The target is a bacterial acetyltransferase of the GNAT family.

Target sequence: MIQQNENGFSYLKGADILGEITFVPLASEQQIIADHTYVSPAARGQGIAKQLLDALAAYARENQVKIVPQCSYVQSMFDRHAEKYRDVIAGN

Starting minibinder sequence: DLRERYVRIFEEHFREYARENPHMSREDLERYVRHYLRLLERLLRQLRGASPEEFLSALYERYGDIPFMRKLYRRFRREFLRRRRQ

Predicted starting complex, target first:
């Protein structure tokens, strides 16, 4: 289950946090910096990071902000799946 | 105490970051520092009682992919691993 936190999203299984994605909001540019994505080693291979990124993308759409992909996972996903994320990628 | 020293070094590191990024507004700099201070304090709580060596290893493993935190790691390393060698 994905739960929103102050500046991020966590993937929960019961009381356990299996992964997270975090961002830094920048008010002056209508942007958020996706700076960190983590998935517990025991939970890798289950699509958790992708679910977290999709939650962040939905957040960006709802709040009319763009995502600056600072962390390597988000950079890779934006590169490989640009059509899916084009509307939320910061810059040109 | 040790936590207070970590926070003081963090603050110096942030001031250097702010000088290197004069185009960032004060509001955005404050959001930036609040975010990374929260991450640092969370790690300090998780590793309560850890030696500086244990803390630095965990900091690098957990947050070493973040440029700000990687540079902070190097700053902590200089301050804590040299200090007792005199």

All structures and outcomes described here are predicted by a model, and none is measured in an experiment.

## Mutant 1

What happens when D65F puts an aromatic ring in place of an aspartate in a binder loop?

Result: Predicted binding is reduced. The model cannot place either the starting design or this mutant reliably on the target, so no contact explains the drop. The starting design remains the running best.

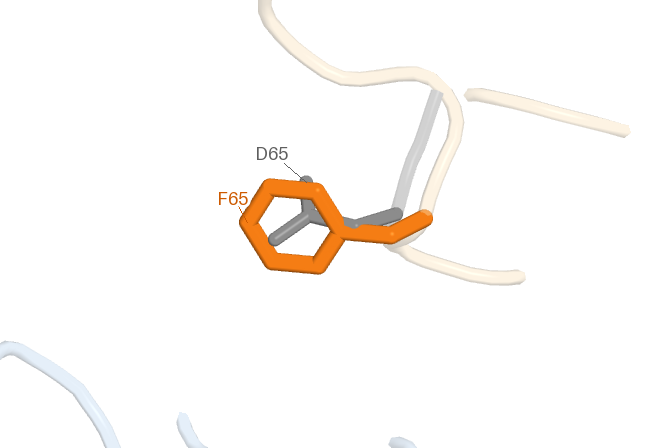
D65F, with the old binder laid onto the new pose, the old side chain gray and the new one orange; target residues, blue in these close-ups, are too distant to draw here. These views use one predicted model apiece and draw its polar contacts as dashes; a bond that most other predictions lack is treated as absent in the text.

## Mutant 2

H35E swaps a histidine in the binder's helix 2 for a negatively charged glutamate. How does the design fare?

Result: It is less likely to bind, by the model, and the edit is dropped. How the two proteins meet is uncertain before and after, which leaves the cause open.

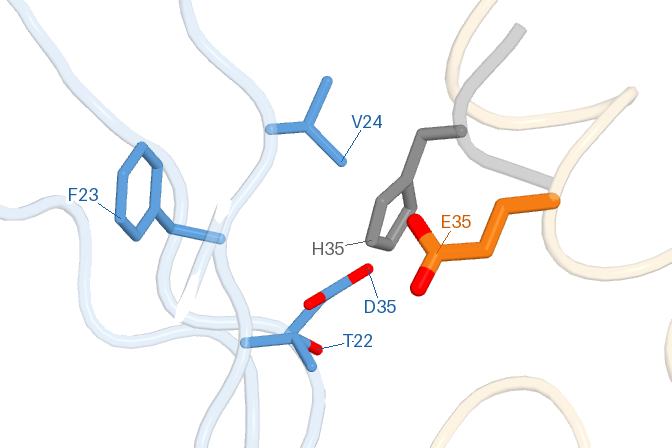
H35E beside target residues T22, F23, V24 and D35.

## Mutant 3

R62M/I66Y removes a positive charge from the binder's helix 3 and makes a loop isoleucine aromatic. What is the combined effect?

Result: The modelled interaction gets weaker, and neither edit is kept. With simultaneous changes and no dependable structure of the complex, the loss cannot be assigned to either.

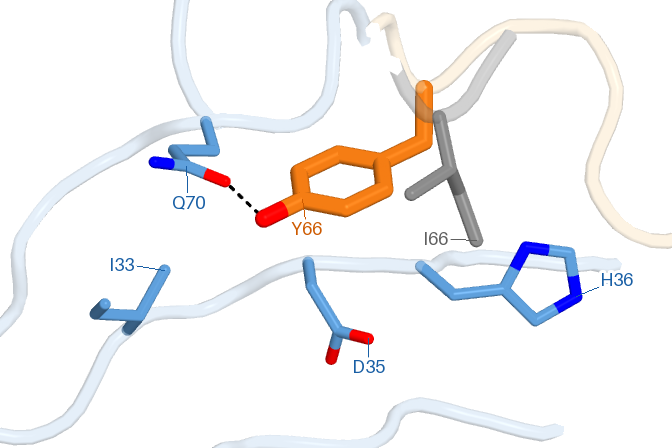
I66Y with target residues I33, D35, H36 and Q70.

## Mutant 4

What follows when D28A trims an acidic side chain in the binder's helix 2 to a methyl group?

Result: Predicted binding is reduced, so the aspartate stays. The binder still has no well-defined position on the target, and thus no contacts to interpret.

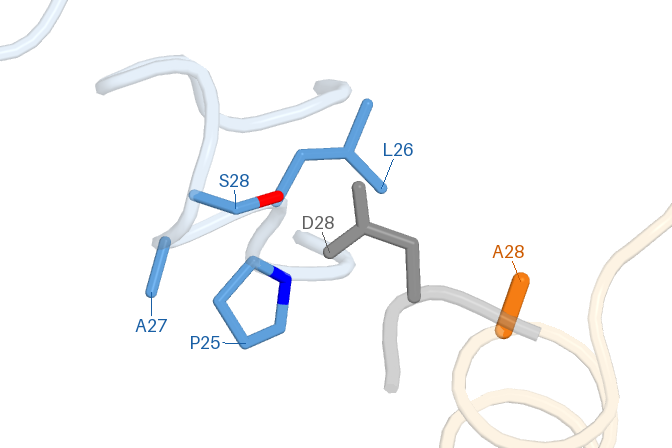
D28A near target residues P25, L26, A27 and S28.

## Mutant 5

E27V exchanges a glutamate in the binder's helix 2 for a small, branched, hydrophobic valine. How does the prediction respond?

Result: Predicted binding is essentially unchanged. Neither version docks convincingly, and the starting design is still the running best.

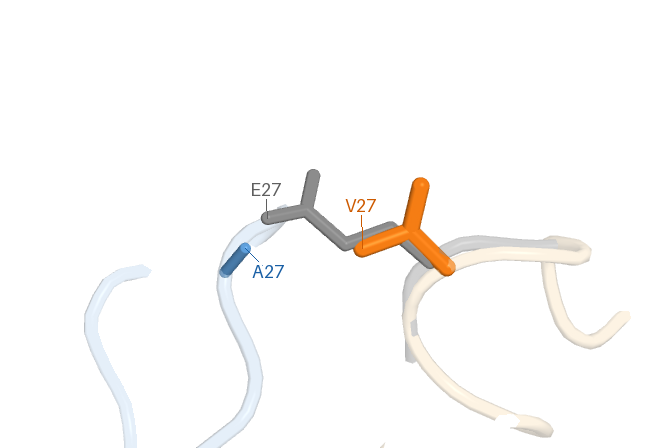
E27V next to target residue A27.

## Mutant 6

Y36F keeps an aromatic ring in the binder's helix 2 but removes its hydroxyl. What does that do?

Result: The modelled interaction weakens, and the edit is set aside. Phenylalanine lacks tyrosine's hydrogen-bonding group, but the complex is too uncertain to identify a lost partner.

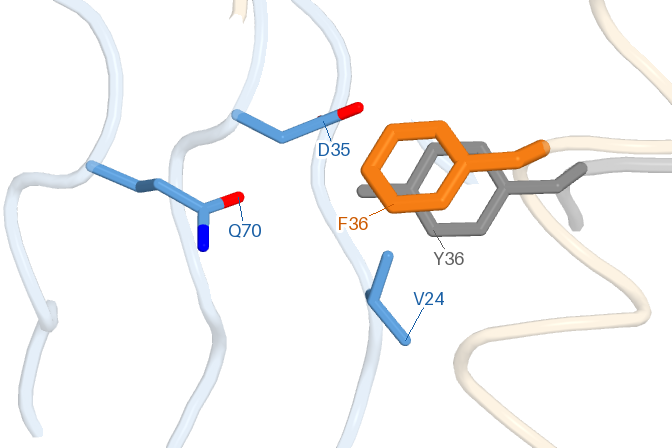
Y36F with target residues V24, D35 and Q70.

## Mutant 7

Y36L/Y63D replaces two binder tyrosines, with leucine in helix 2 and aspartate in helix 3. How does this compare with the running best?

Result: By the model, this mutant is less likely to bind, and both tyrosines stay. Its placement is unresolved, and the effects of losing each ring cannot be separated.

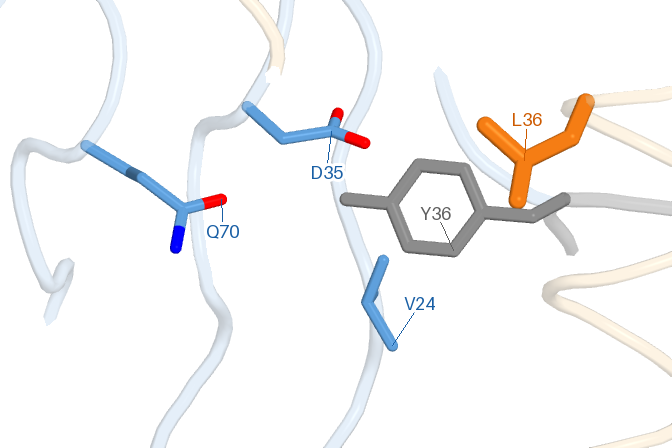
Y36L alongside target residues V24, D35 and Q70.

## Mutant 8

D28E lengthens an acidic side chain in the binder's helix 2 by one methylene. What is the outcome?

Result: Predicted binding is improved, and this mutant becomes the running best. The model now places the binder with confidence, although E28 makes no consistent contact with the target. The benefit may be indirect, since glutamate suits a helix better than aspartate does. Yet alanine also favors helices, and D28A reduces predicted binding, so the retained charge or the longer reach may matter too.

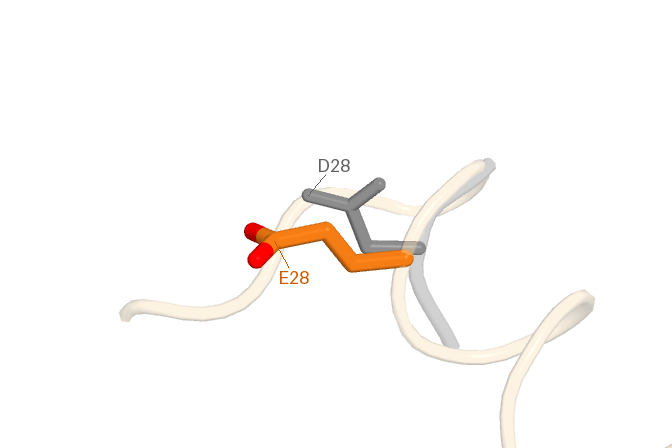
D28E, with the old binder laid onto the new pose and no target residue near enough to draw.

## Mutant 9

What happens when R31Y/Y32R makes a neighboring arginine and tyrosine in the binder's helix 2 trade places?

Result: The modelled interaction gets much weaker, and the swap is discarded. In the running best, binder R31 lies against target V24 and L26, while binder Y32 also rests on V24. The mutant no longer docks reliably. Composition is unchanged, which suggests that this hydrophobic patch on a target strand is sensitive to where the ring and the charge sit.

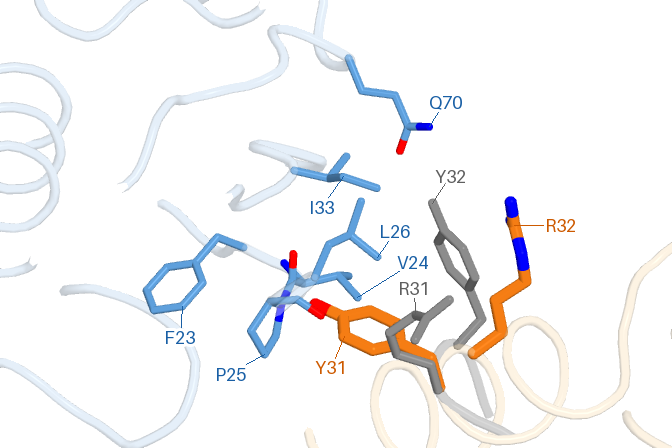
R31Y/Y32R laid onto the earlier design's pose, with target residues F23, V24, P25, L26, I33 and Q70.

## Mutant 10

What does Y32R do alone, leaving arginines at both positions 31 and 32 of the binder?

Result: Predicted binding is sharply reduced, so Y32 stays. This edit by itself is enough to leave the binder's position uncertain. A broad aromatic ring probably covers the nonpolar side chain of target V24 better than a flexible, charged arginine can.

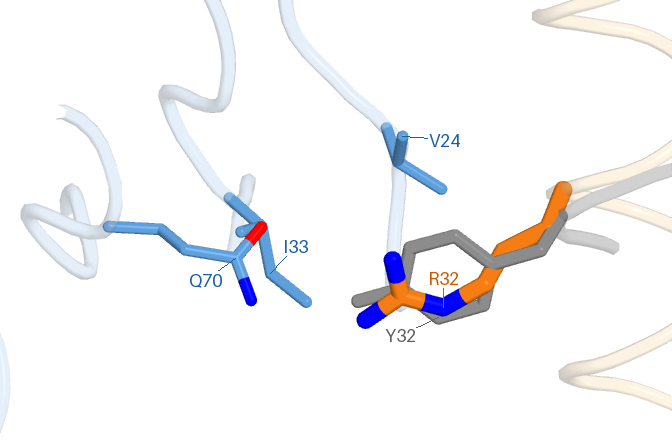
Y32R with target residues V24, I33 and Q70.

## Mutant 11

R31F places a phenylalanine beside Y32 in the binder's helix 2. How does the design respond?

Result: It is far less likely to bind, by the model, and is not kept. Where R31 packs against target V24 and L26, F31 yields no trustworthy arrangement. A hydrophobic ring might seem a natural match for those residues, but both mutants with a ring here fare badly, perhaps because rigid bulk fits poorly where arginine can bend.

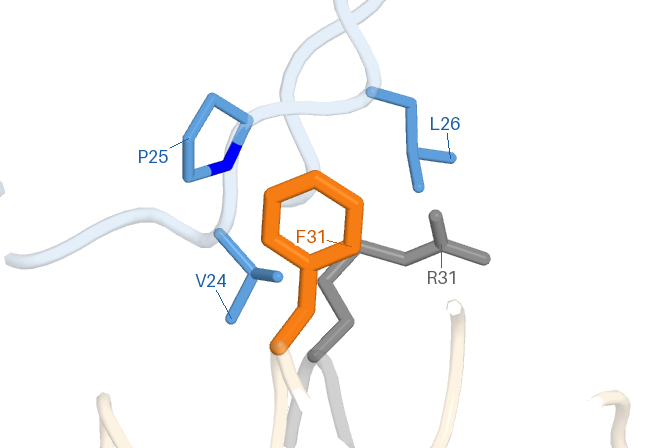
R31F beside target residues V24, P25 and L26.

## Mutant 12

What is the effect of E61A, which shortens a glutamate in the binder's helix 3 to alanine?

Result: The modelled interaction becomes much weaker, and the glutamate is retained. Binder E61 hydrogen-bonds to target Y38 and packs against Y38 and P41. Alanine has neither the carboxylate nor the reach, a plausible reason why the model no longer settles on a complex.

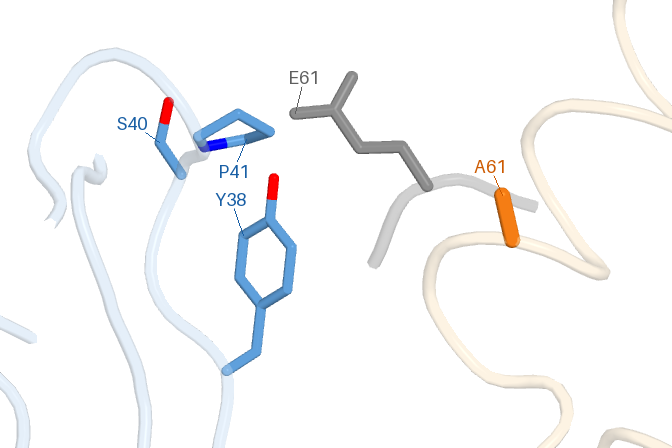
E61A near target residues Y38, S40 and P41.

## Mutant 13

L39I moves the branch of a hydrophobic side chain closer to the backbone of the binder's helix 2. What comes of it?

Result: Predicted binding is improved, and L39I joins D28E in the running best. Leucine only grazes target N7, E20 and T22, whereas isoleucine packs against T22. Elsewhere, binder H35 gains a hydrogen bond from its backbone to target N7 and packing against target F23, and binder R42 comes to rest on target N5. The new shape may help this stretch of helix sit more snugly on the target's strands.

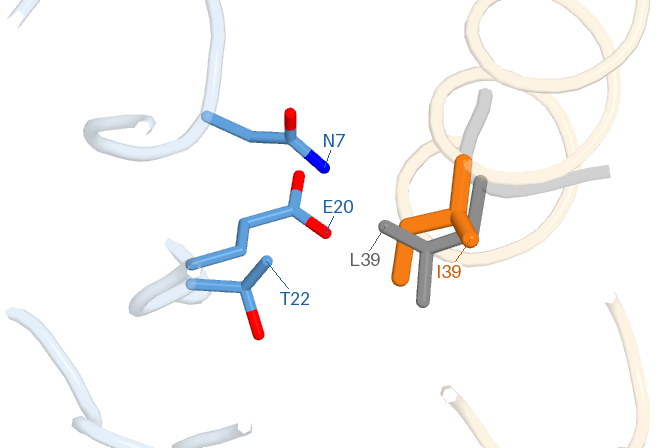
L39I with target residues N7, E20 and T22.

## Mutant 14

R62L turns a charged arginine in the binder's helix 3 into a hydrophobic leucine. How does this mutant fare?

Result: Predicted binding is greatly reduced, and the edit is rejected. The local contacts do not explain why: leucine keeps the hydrogen bond from its backbone to target H36 and the packing against Y38, and even adds packing against target I17. Binder I39 does lose its contact with target T22, so a shift in fit or the missing charge may contribute.

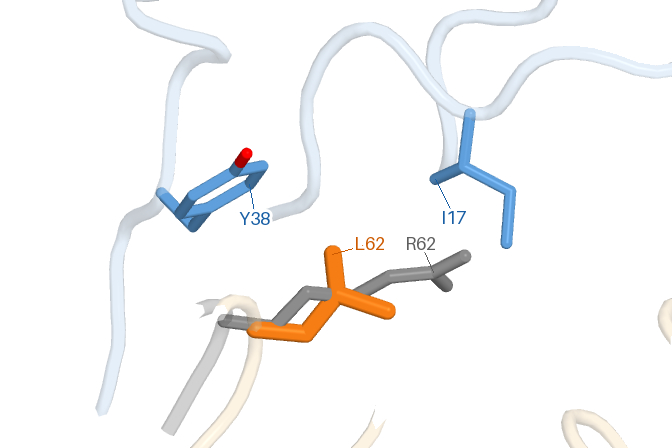
R62L beside target residues I17 and Y38.

## Mutant 15

E61H/I66R puts histidine into the binder's helix 3 and arginine into the following loop. What does the pair do?

Result: The model finds this mutant much less likely to bind, and neither edit is carried forward. In the running best, E61 engages target Y38 and P41, and I66 leans on target H36. After the edits, the docking is uncertain. Losing the carboxylate would be consistent with E61A, but placing a charge at a packing position could also be costly.

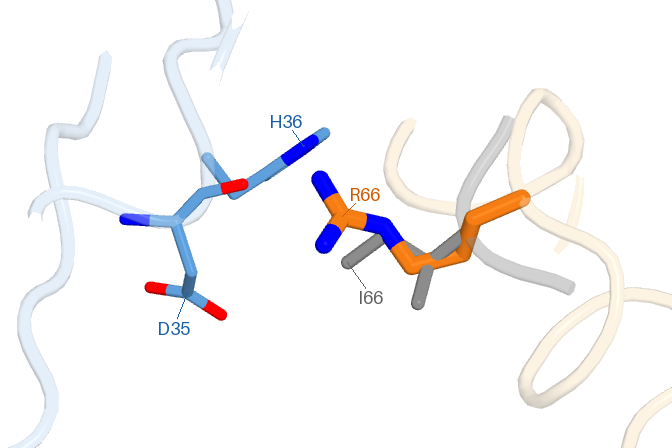
I66R, with the mutant laid onto the earlier design's pose, near target residues D35 and H36.

## Mutant 16

R31A/I66L cuts an arginine in the binder's helix 2 to alanine and changes the branching of a loop residue. What is the outcome?

Result: The modelled interaction gets stronger, and both edits enter the running best. A31 only brushes target V24, P25 and L26, giving up arginine's packing, while L66 rests on target H36 as isoleucine does. Binder E27 gains hydrogen bonds to the backbone and side chain of target S28. Binder R42 forms a salt bridge with target E6 as binder R38 loses its own, and binder I39 stops packing against target T22.

A smaller residue at 31 may let the helix approach S28, which would fit the poor showing of rings there. Neither edit is tested alone, however, so the credit belongs to the pair.

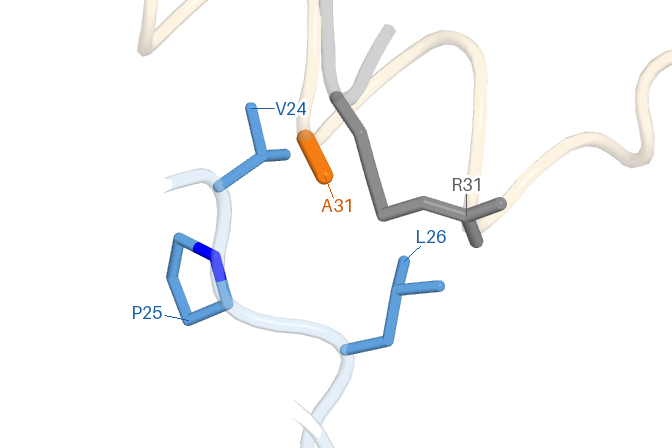
R31A with target residues V24, P25 and L26.

## Mutant 17

What happens when H35N replaces a histidine ring in the binder's helix 2 with a smaller polar amide?

Result: Predicted binding is strongly reduced, and histidine stays. Binder H35 hydrogen-bonds to target N7, D35 and the backbone of F23, and packs against all of these as well as T22 and V24. With asparagine, the model finds no reliable placement. An amide can also form hydrogen bonds, but it probably cannot match the ring's reach and packing surface.

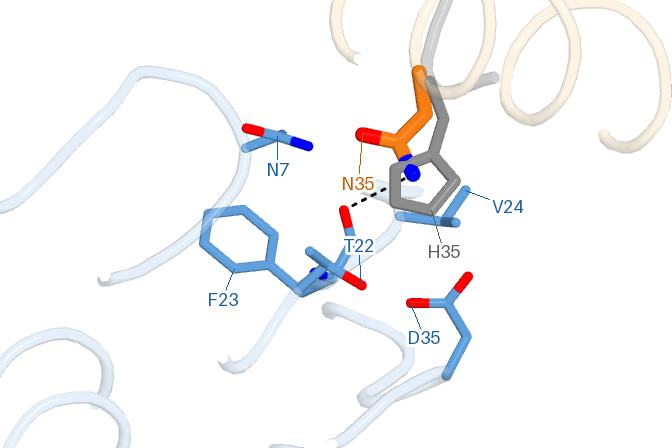
H35N among target residues N7, T22, F23, V24 and D35.

## The overall best design

Mutant 16, carrying D28E/R31A/L39I/I66L, is the best overall. By the model, it is far more likely to bind than the starting design, and its interface is predicted with confidence.

Final sequence: DLRERYVRIFEEHFREYARENPHMSREELEAYVRHYLRILERLLRQLRGASPEEFLSALYERYGDLPFMRKLYRRFRREFLRRRRQ

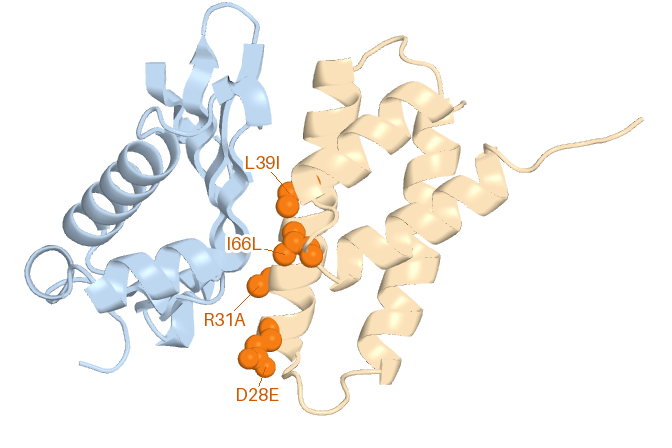
The whole final complex, with the target pale blue, the binder pale orange and the side chains that differ from the start as orange spheres.

## What this target wants from a binder

The predictions favor a binder whose helix 2 lies against the target's strands, with histidine at 35 combining hydrogen bonds and packing, and tyrosine at 32 covering target V24. Polar residues flank this center. On one side, binder E27 hydrogen-bonds to target S28. On the other, arginines meet an acidic patch: binder R42 pairs with target E6 and E20, R45 pairs with E6, and R38 packs against E6 and N7. Binder Q46 rests on target I17.

Helix 3 and the following loop supply the rest. Here the model favors glutamate at 61 to hydrogen-bond with target Y38, arginine at 62 against the same ring, and an aliphatic residue at 66 against target H36. Binder Y63 contacts target E20 and H36, though it is never edited alone.

The predictions also favor glutamate at binder position 28, isoleucine at 39, and alanine at 31 together with leucine at 66, even though 28, 31 and 39 make little final contact. They argue against an aromatic ring at 31, arginine at 32, glutamate or asparagine at 35, loss of the carboxylate at 61, and leucine at 62.